The target is a putative bacterial endonuclease.

Target sequence: MFTVYVLHCPSYNKIYIGFTSDLESRLKSHNIFASKGWTIKFRPWVLIYTEEYTSKAEAMKREKNFKGAKGRAEIWNMIKLRKDN

Starting nanobody (binder), numbered sequentially along the chain: QVQLQESGGGLVQAGGSLRLSCAASGRTDRIIYMGWFRQAPGKEREFVTAIMWLDGYANYADSVKGRFTISRDNAKNTAYLQMNSLKPEDTAVYYCAGGAYGNWRKAESYDYWGQGTQVTVSS

Predicted starting complex, target first:
């Protein structure tokens, strides 16, 4: 099982799109345990959206699509809706 | 808020086809993705398919892959579910839903629901 996930950092208004076979472990890495990488600069991260796939290839394809202009626009619309509440 | 209205349900023989529609009205800017769920008597509501409103990317339950196709018409604020090669086990009330967060395969992530339309597939 592979999860495509979207994180939002409210403090710096950043988003991160990734995929993983172990979401719980990956989230702990982003928010707590990793000592390197871009995401540690913008902690804390909030998980706002997930999708599951049985195929790694499908998850990779979806992640790549989500990182494109239309996919990122959908994510920013999600964030806008959270603020308008 | 948002109103969702399904149409197109009915009685069809096994192997047949139906096309469901879900018309959205009101605050439709609150919907990021639309989905179809179904519930057979005595069973839990289950995910069928969903589509991202902006780019049209779609996801399907394994049980309907290759037989069902979701599409949308952004100008009409309408999603469609083309159901082909129908089987008696597809018999259920079909619900249209709209959501924005969480996980589009999970019913609890959907904020807006239609009233449902009955699909009955006879052998």
């Amino acid at each position: 099982m592979f999860t495509v996930y979207v994180l939002h950092c409210p403090s710096y208004n950043k988003i991160y799109i990734g995929f993983t076979s172990d979401l719980e472990s990956r989230l702990k890495s982003h928010n707590i345990f990793a000592s390197k990488g871009w995401t540690i600069k913008f902690r804390p991260w909030v998980l706002i959206y997930t999708e599951e796939y049985t195929s790694k290839a499908e998850a990779m394809k979806r992640e790549k699509n989500f990182k494109g202009a239309k996919g990122r626009a959908e994510i920013w619309n999600m964030i806008k809706l959270r603020k308008d509440n | 808020q948002v109103q969702l209205q399904e149409s197109g349900g009915g009685l069809v023989q096994a192997g047949g086809s139906l096309r469901l529609s879900c018309a959205a009205s009101g605050r439709t800017d609150r919907i990021i993705y639309m989905g179809w769920f179904r519930q057979a008597p005595g069973k839990e509501r289950e995910f069928v398919t969903a589509i991202m409103w902006l780019d049209g990317y779609a996801n399907y339950a394994d049980s309907v892959k290759g037989r069902f196709t979701i599409s949308r018409d952004n100008a009409k604020n309408t999603a469609y579910l083309q159901m082909n090669s129908l089987k008696p086990e597809d018999t259920a009330v079909y619900y249209c839903a709209g959501g924005a967060y969480g996980n589009w395969r999970k019913a609890e992530s959907y904020d807006y629901w239609g009233q449902g339309t009955q699909v009955t597939v006879s052998s």

All structures and binding outcomes below were computed, not measured.

## Round 1

The binder received p.Ile32Thr + p.Tyr101Ala. Ile32 in CDR1 lay against the target's helical Asn77, Met78 and Leu81. Tyr101 in CDR3 contacted target Met78, Leu81 and Arg82, with backbone hydrogen bonds to Met78 and Arg82. The pair seemed, in prediction, to diminish affinity, and the starting design was retained. No reliable binding geometry emerged. Shrinking both side chains may have left the same nonpolar patch poorly covered.

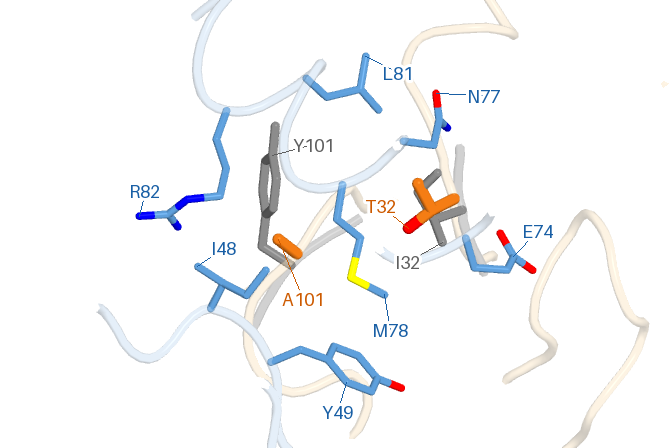
Close-up of p.Ile32Thr + p.Tyr101Ala near target Met78, Leu81 and Arg82, with old side chains gray, new ones orange and target residues blue. Here and below, any dashes link polar atoms that lie close in one sampled model; some don't hold up in repeat predictions, and the text doesn't count them.

## Round 2

Both substitutions, p.Met52Arg + p.Asp55Ala, fell in CDR2. Met52 rested on target Tyr49 and Glu74. Asp55 touched target Lys70 and shared a backbone hydrogen bond with the like-charged Glu74. The variant was predicted to bind worse and was dropped. Its placement was uncertain, but burying a charge at position 52 or removing an acid beside the target's lysine could have been costly.

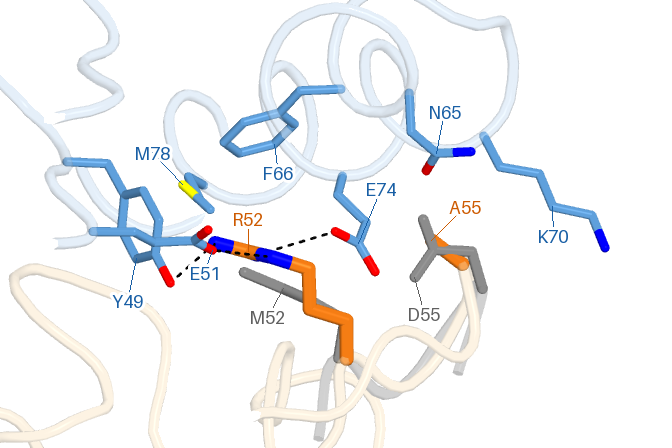
Close-up of p.Met52Arg + p.Asp55Ala with target Tyr49, Lys70 and Glu74.

## Round 3

In CDR1, p.Arg30Asn + p.Tyr33Met replaced an arginine that contacted target Leu81 and hydrogen-bonded to Asn85, and a tyrosine that met target Tyr49. The predicted outcome was a loss of affinity, so neither was kept. The complex could not be modelled with confidence. Asparagine lacks arginine's reach and methionine lacks an aromatic ring, and either difference may have mattered.

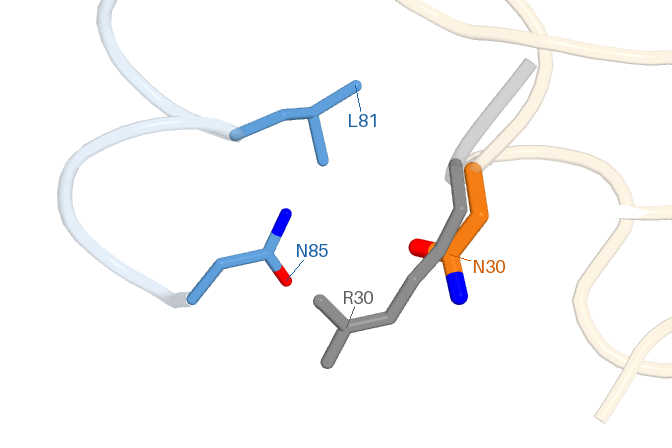
Close-up of p.Arg30Asn with target Leu81 and Asn85.

## Round 4

The pair p.Arg30Lys + p.Ile32Leu altered the CDR1 residues flanking target Leu81, which also reached target Asn85, Asn77 and Met78. The model indicated a weaker interface, and the starting design stood. No dependable pose was obtained. Since charge and hydrophobicity were preserved, side-chain shape or hydrogen-bonding geometry may have been responsible.

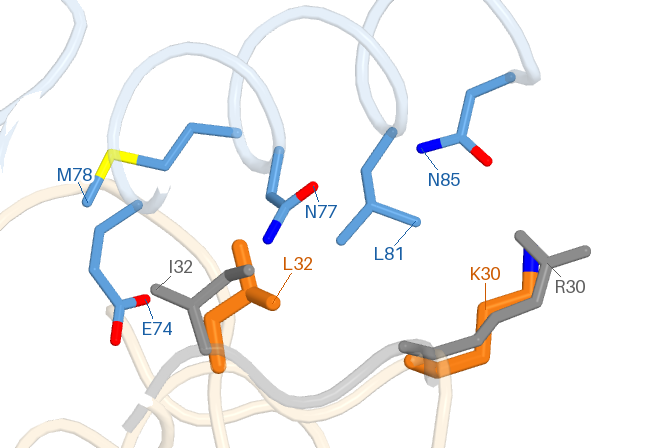
Close-up of p.Arg30Lys + p.Ile32Leu with target Met78, Leu81 and Asn85.

## Round 5

In CDR2, p.Leu54Val + p.Tyr57Ser replaced a leucine against target Ala73 and Glu74 and a tyrosine against target Arg62. In the prediction this seemed to lower affinity, and it was not carried forward. The new contacts were unresolved, although both shorter side chains plausibly offered the target's helices less surface.

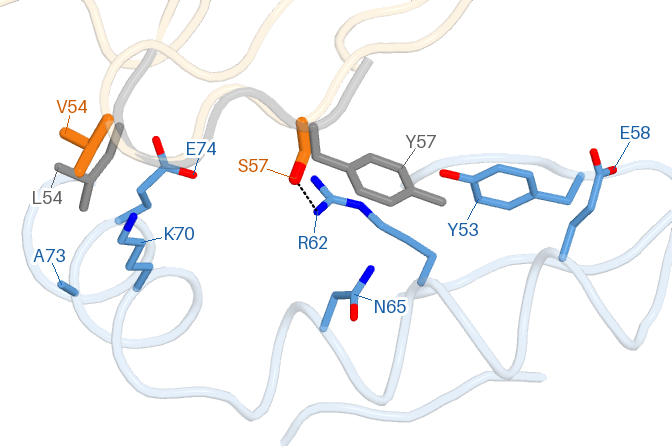
Close-up of p.Leu54Val + p.Tyr57Ser with target Arg62, Ala73 and Glu74.

## Round 6

This round combined p.Ile32Leu + p.Ala100Thr. Ile32 covered target Asn77, Met78 and Leu81, while Ala100 in CDR3 only grazed the latter two. The variant was expected to bind less well and was discarded. With no trustworthy pose, the cause remained open. Leucine at position 32 was shared with round 4 but had not been tested alone.

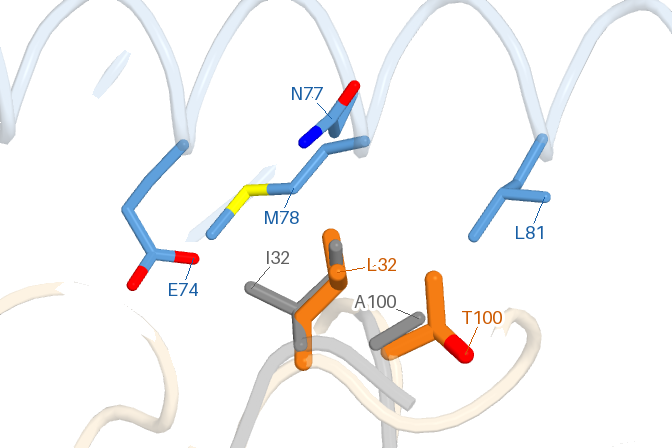
Close-up of p.Ile32Leu + p.Ala100Thr with target Asn77, Met78 and Leu81.

## Round 7

In CDR2, p.Trp53Arg + p.Tyr57His replaced a tryptophan that brushed target Glu74 and the tyrosine against target Arg62. The predicted result was a gain of affinity, making this the best design so far.

His57 stayed against target Arg62 and added a hydrogen bond to target Tyr53, while binder Arg53 remained marginal. Binder Asp55 exchanged its backbone hydrogen bond to target Glu74 for a salt bridge with Arg62, and binder Asn103 lost its packing on target Thr50. The new polar contacts may explain the gain, though neither substitution was isolated.

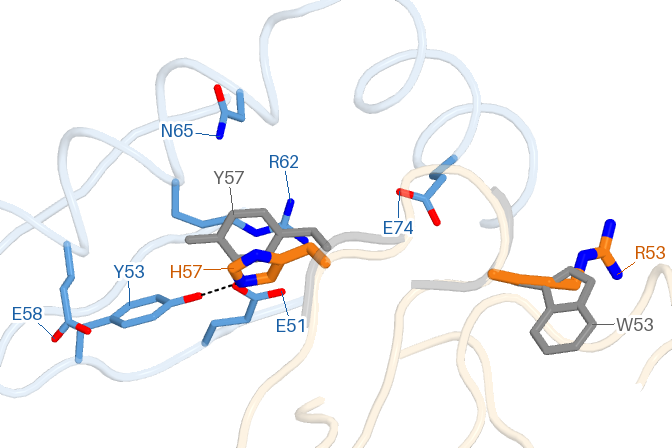
Close-up of p.Trp53Arg + p.Tyr57His with target Tyr53, Arg62 and Glu74.

## Round 8

Next came p.Asn59Leu + p.Tyr101Phe. Asn59 in CDR2 lightly touched target Tyr53. Tyr101 lay on target Met78, Leu81 and Arg82, hydrogen-bonding to the backbone of the latter two. The model pointed to a much weaker interface, so the round 7 design remained. No convincing pose formed. Both substitutions removed polar groups, but the loss could not be assigned to either.

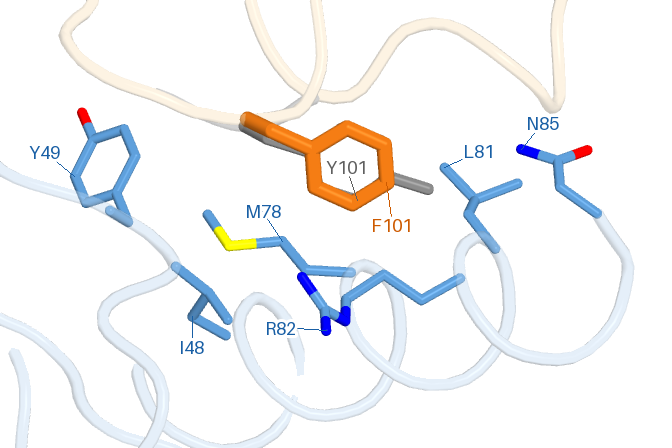
Close-up of p.Tyr101Phe with target Met78, Leu81 and Arg82.

## Round 9

The pair p.Asp55Glu + p.Arg105Ala altered the acid that paired with target Arg62 and touched Lys70, and a CDR3 arginine in faint contact with target Glu52. It seemed to enhance predicted affinity greatly and became the best design so far.

Glu55 kept those contacts, reached target Gly71 and restored the backbone hydrogen bond with Glu74, despite their like charges. Ala105 made no lasting contact. Binder Tyr101 regained a hydrogen bond to the target's Met78 backbone, while binder Leu54 left target Lys70. A better seated CDR2 or removal of a bulky peripheral charge could each have contributed.

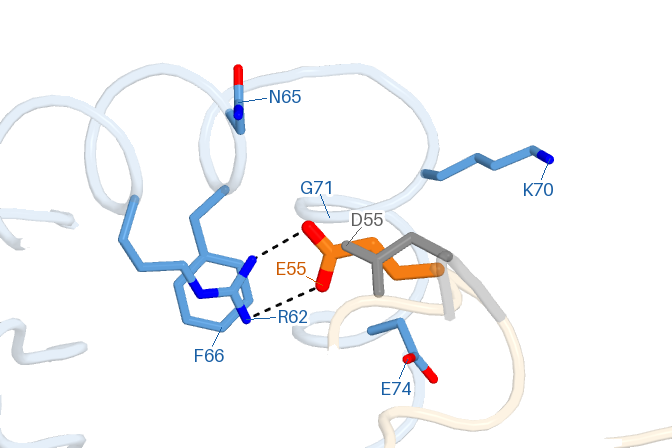
Close-up of p.Asp55Glu with target Arg62, Lys70, Gly71 and Glu74.

## Round 10

In CDR2, p.Glu55Pro + p.Asn59Arg replaced the glutamate salt-bridged to target Arg62 and an asparagine skimming target Glu52 and Tyr53. The variant was predicted to bind far worse and was set aside.

Pro55 retained only the contact with target Lys70, and binder Leu54 and Tyr101 each lost contact with target Ala73 and the Met78 backbone, respectively. Arg59 met target Tyr53 and hydrogen-bonded to the Glu52 backbone, and binder Arg53 paired with target Glu74. These additions apparently could not compensate, perhaps because proline offers neither a charge nor a backbone NH.

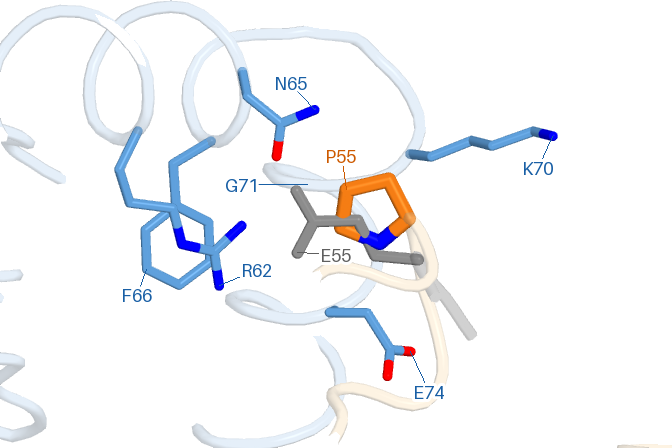
Close-up of p.Glu55Pro with target Arg62, Lys70 and Glu74.

## Round 11

This round introduced p.Ile32Thr + p.His57Trp. Ile32 now touched target Glu74, Asn77, Met78 and Leu81, while His57 engaged target Tyr53 and Arg62. The computed outcome was higher affinity, and the variant became the best design so far.

Trp57 preserved both interactions and extended to target Lys61 and Asn65, whereas Thr32 gave up Leu81. Binder Arg30, Met52 and Asn59 gained packing on target Leu81, Met78 and Tyr53, respectively, although binder Tyr101 lost hydrogen bonds to the target backbone. The indole probably helped by covering more of the helix while still supplying a hydrogen-bond donor.

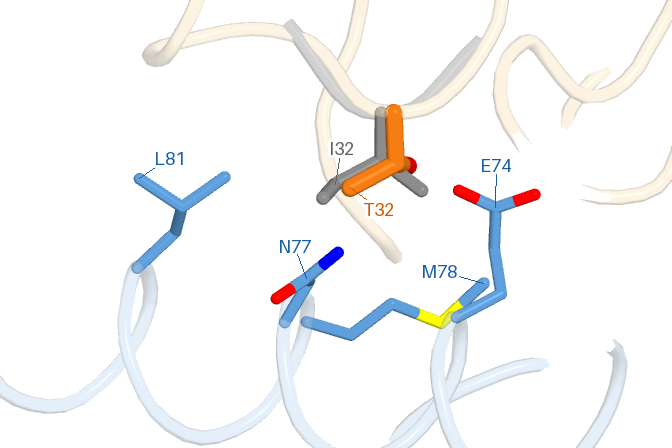
Close-up of p.Ile32Thr with target Glu74, Asn77, Met78 and Leu81.

## Round 12

In CDR3, p.Tyr101Phe + p.Trp104Arg replaced the aromatics resting on target Met78 and Arg82 and on the target's strand residues Tyr49 and Glu51, respectively. The model suggested a greatly weakened interface, and both were rejected.

Phe101 shifted from target Met78 to Leu81, and the packing gained by binder Arg30 and Met52 disappeared. Arg104 formed a salt bridge with target Glu51 and hydrogen bonds with Tyr49 and the Thr50 backbone, but approached the positively charged Arg62. Repulsion and the cost of desolvating arginine may have outweighed the new bonds.

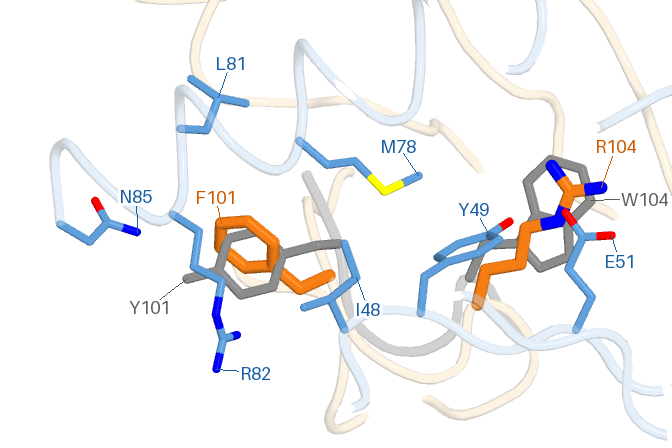
Close-up of p.Tyr101Phe + p.Trp104Arg with target Tyr49, Glu51, Met78 and Arg82.

## Round 13

The pair p.Trp57His + p.Tyr101Phe altered the tryptophan spanning target Tyr53, Lys61, Arg62 and Asn65, and the tyrosine on target Met78 and Arg82. It seemed to reduce modelled affinity and was not retained. Phe101 kept the tyrosine's contacts, but His57 no longer reached target Lys61 or Asn65, and binder Leu54 lost target Ala73. The smaller ring at position 57 was the likelier cause.

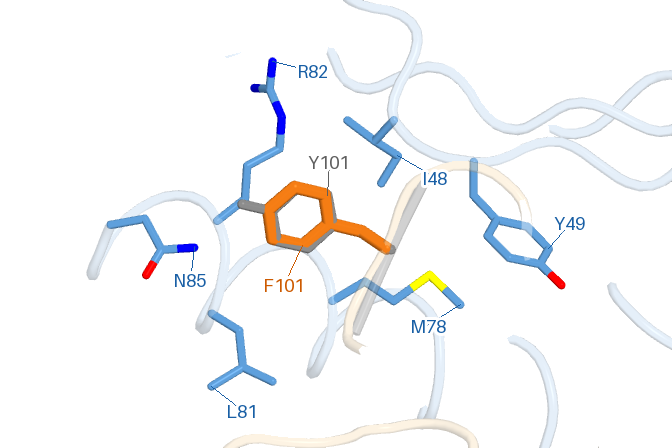
Close-up of p.Tyr101Phe with target Met78, Leu81 and Arg82.

## Round 14

Here p.Thr32Ile + p.Tyr101Phe changed the threonine against target Glu74, Asn77 and Met78, together with the tyrosine on target Met78 and Arg82. The variant was predicted to bind about as well, leaving the round 11 design in place.

Both new residues added contact with target Leu81, which binder Ala100 lost, and binder Gly102 gained a backbone hydrogen bond to target Thr50. Unless opposing effects cancelled, the hydroxyl of Tyr101 was dispensable and position 32 accepted either β-branched residue. This favored Trp57 as the source of the round 11 gain.

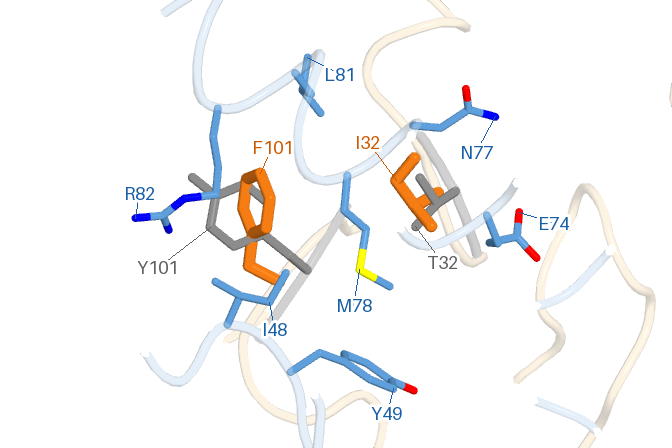
Close-up of p.Thr32Ile + p.Tyr101Phe with target Asn77, Met78, Leu81 and Arg82.

## Round 15

The substitutions were p.Leu54Asp + p.Asn103Arg. Leu54 lay against target Ala73 and Glu74, and Asn103 in CDR3 hydrogen-bonded to target Thr50 and Glu52. The predicted outcome was a large loss of affinity, and the pair was dropped.

Asp54 kept a backbone hydrogen bond to target Glu74 but lost the packing and placed a like charge beside it. Arg103 traded the asparagine's hydrogen bonds for a salt bridge with target Glu52, and binder Trp104 gained a backbone bond to target Thr50. Replacing nonpolar contact with repulsion probably hurt, though Arg103 may also have contributed.

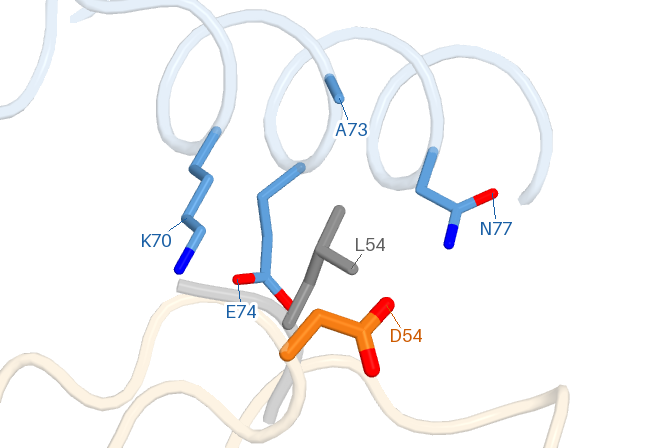
Close-up of p.Leu54Asp with target Ala73 and Glu74.

## Round 16

The pair p.Arg30Asn + p.Asn59Arg replaced the arginine engaging target Leu81 and Asn85 and the asparagine against target Tyr53. The model indicated a weakened interface, so the best design so far was unchanged. Asn30 scarcely reached target Leu81 and lost the Asn85 hydrogen bond. Arg59 kept target Tyr53 and again bonded to the Glu52 backbone. The contacts implicated shortening at position 30, without clearing Arg59.

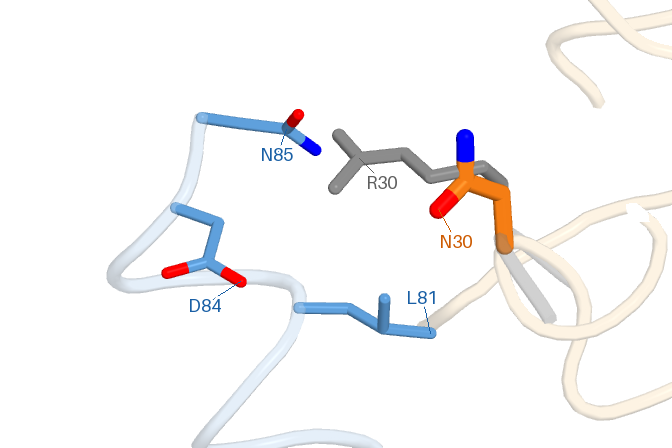
Close-up of p.Arg30Asn with target Leu81 and Asn85.

## Round 17

This round applied p.Glu55Asp + p.Trp104Pro. Glu55 engaged target Arg62, Lys70, Gly71 and Glu74, and Trp104 covered target Tyr49 and Glu51. The pair seemed to leave predicted affinity essentially intact and was not adopted.

Asp55 reproduced the glutamate's contacts, while Pro104 kept only target Tyr49. Binder Asn59 gained a hydrogen bond to target Tyr53, and binder Met52 lost target Met78. Charge thus appeared more important than length at position 55, and a large ring seemed unnecessary at position 104.

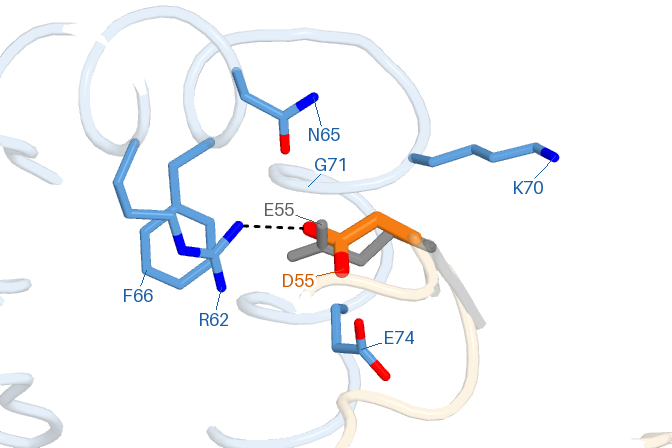
Close-up of p.Glu55Asp with target Arg62, Lys70 and Glu74.

## Round 18

The pair p.Arg30Ser + p.Trp104Tyr altered the arginine at target Leu81 and Asn85 and the tryptophan at target Tyr49 and Glu51. The variant was expected to bind worse and was not kept.

Tyr104 preserved the tryptophan's contacts, whereas Ser30 lost target Asn85 and only brushed Leu81. Binder Glu55 and Asn103 gained contacts with target Phe66 and Thr50, respectively, but binder Asn59 left target Tyr53, and the salt bridge between framework Lys65 and target Glu58 broke. Lost reach at position 30 was again a plausible cause.

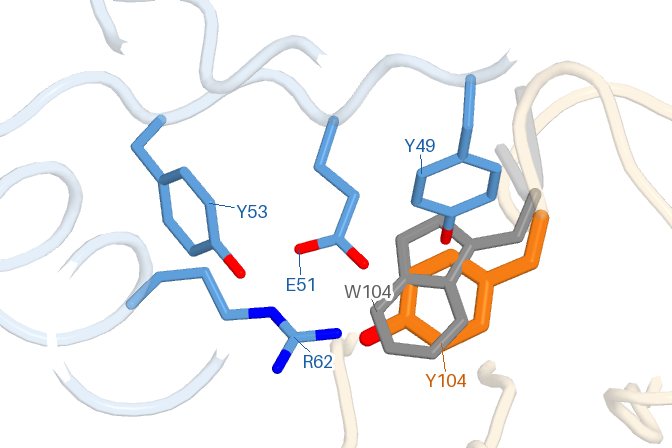
Close-up of p.Trp104Tyr with target Tyr49 and Glu51.

## Best design and what the predictions favor

The round 11 design was the best overall. Relative to the start, it carried p.Ile32Thr + p.Trp53Arg + p.Asp55Glu + p.Tyr57Trp + p.Arg105Ala and was predicted to bind far better, with a confidently modelled interface.

Final sequence: QVQLQESGGGLVQAGGSLRLSCAASGRTDRITYMGWFRQAPGKEREFVTAIMRLEGWANYADSVKGRFTISRDNAKNTAYLQMNSLKPEDTAVYYCAGGAYGNWAKAESYDYWGQGTQVTVSS

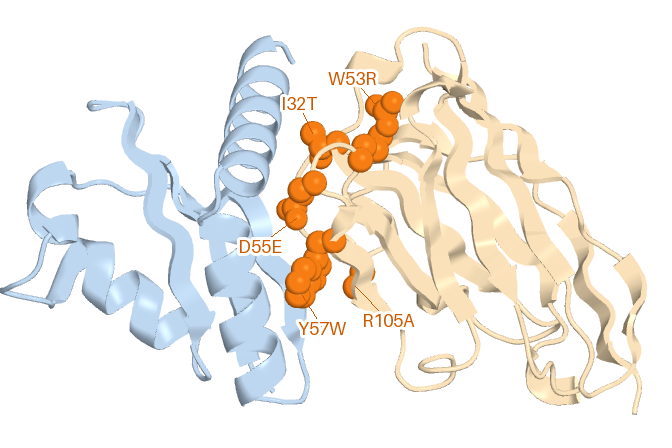
The whole final complex, with the target pale blue, the binder pale orange and side chains differing from the start as orange spheres.

Because substitutions came in pairs, preferences at single positions remained inferences. Along the target's Arg62 helix, the predictions favored a large, hydrogen-bonding aromatic at binder position 57 and either acid at 55, with framework Lys65 paired to target Glu58. Around target Glu74, Met78 and Leu81, they favored nonpolar Met52 and Leu54 in the binder, threonine or isoleucine at 32, an aromatic at 101, and arginine at 30 to reach target Asn85. At the target's strand, the binder relied on backbone pairing by Gly102, hydrogen bonds from Asn103, and uncharged residues at 33 and 104 against target Tyr49.

The predictions argued against replacing binder Arg30 or Asn59, removing the acid at 55, or placing an acid at 54 beside target Glu74. They also disfavored arginine at binder positions 103 and 104, where new salt bridges accompanied much weaker predicted binding.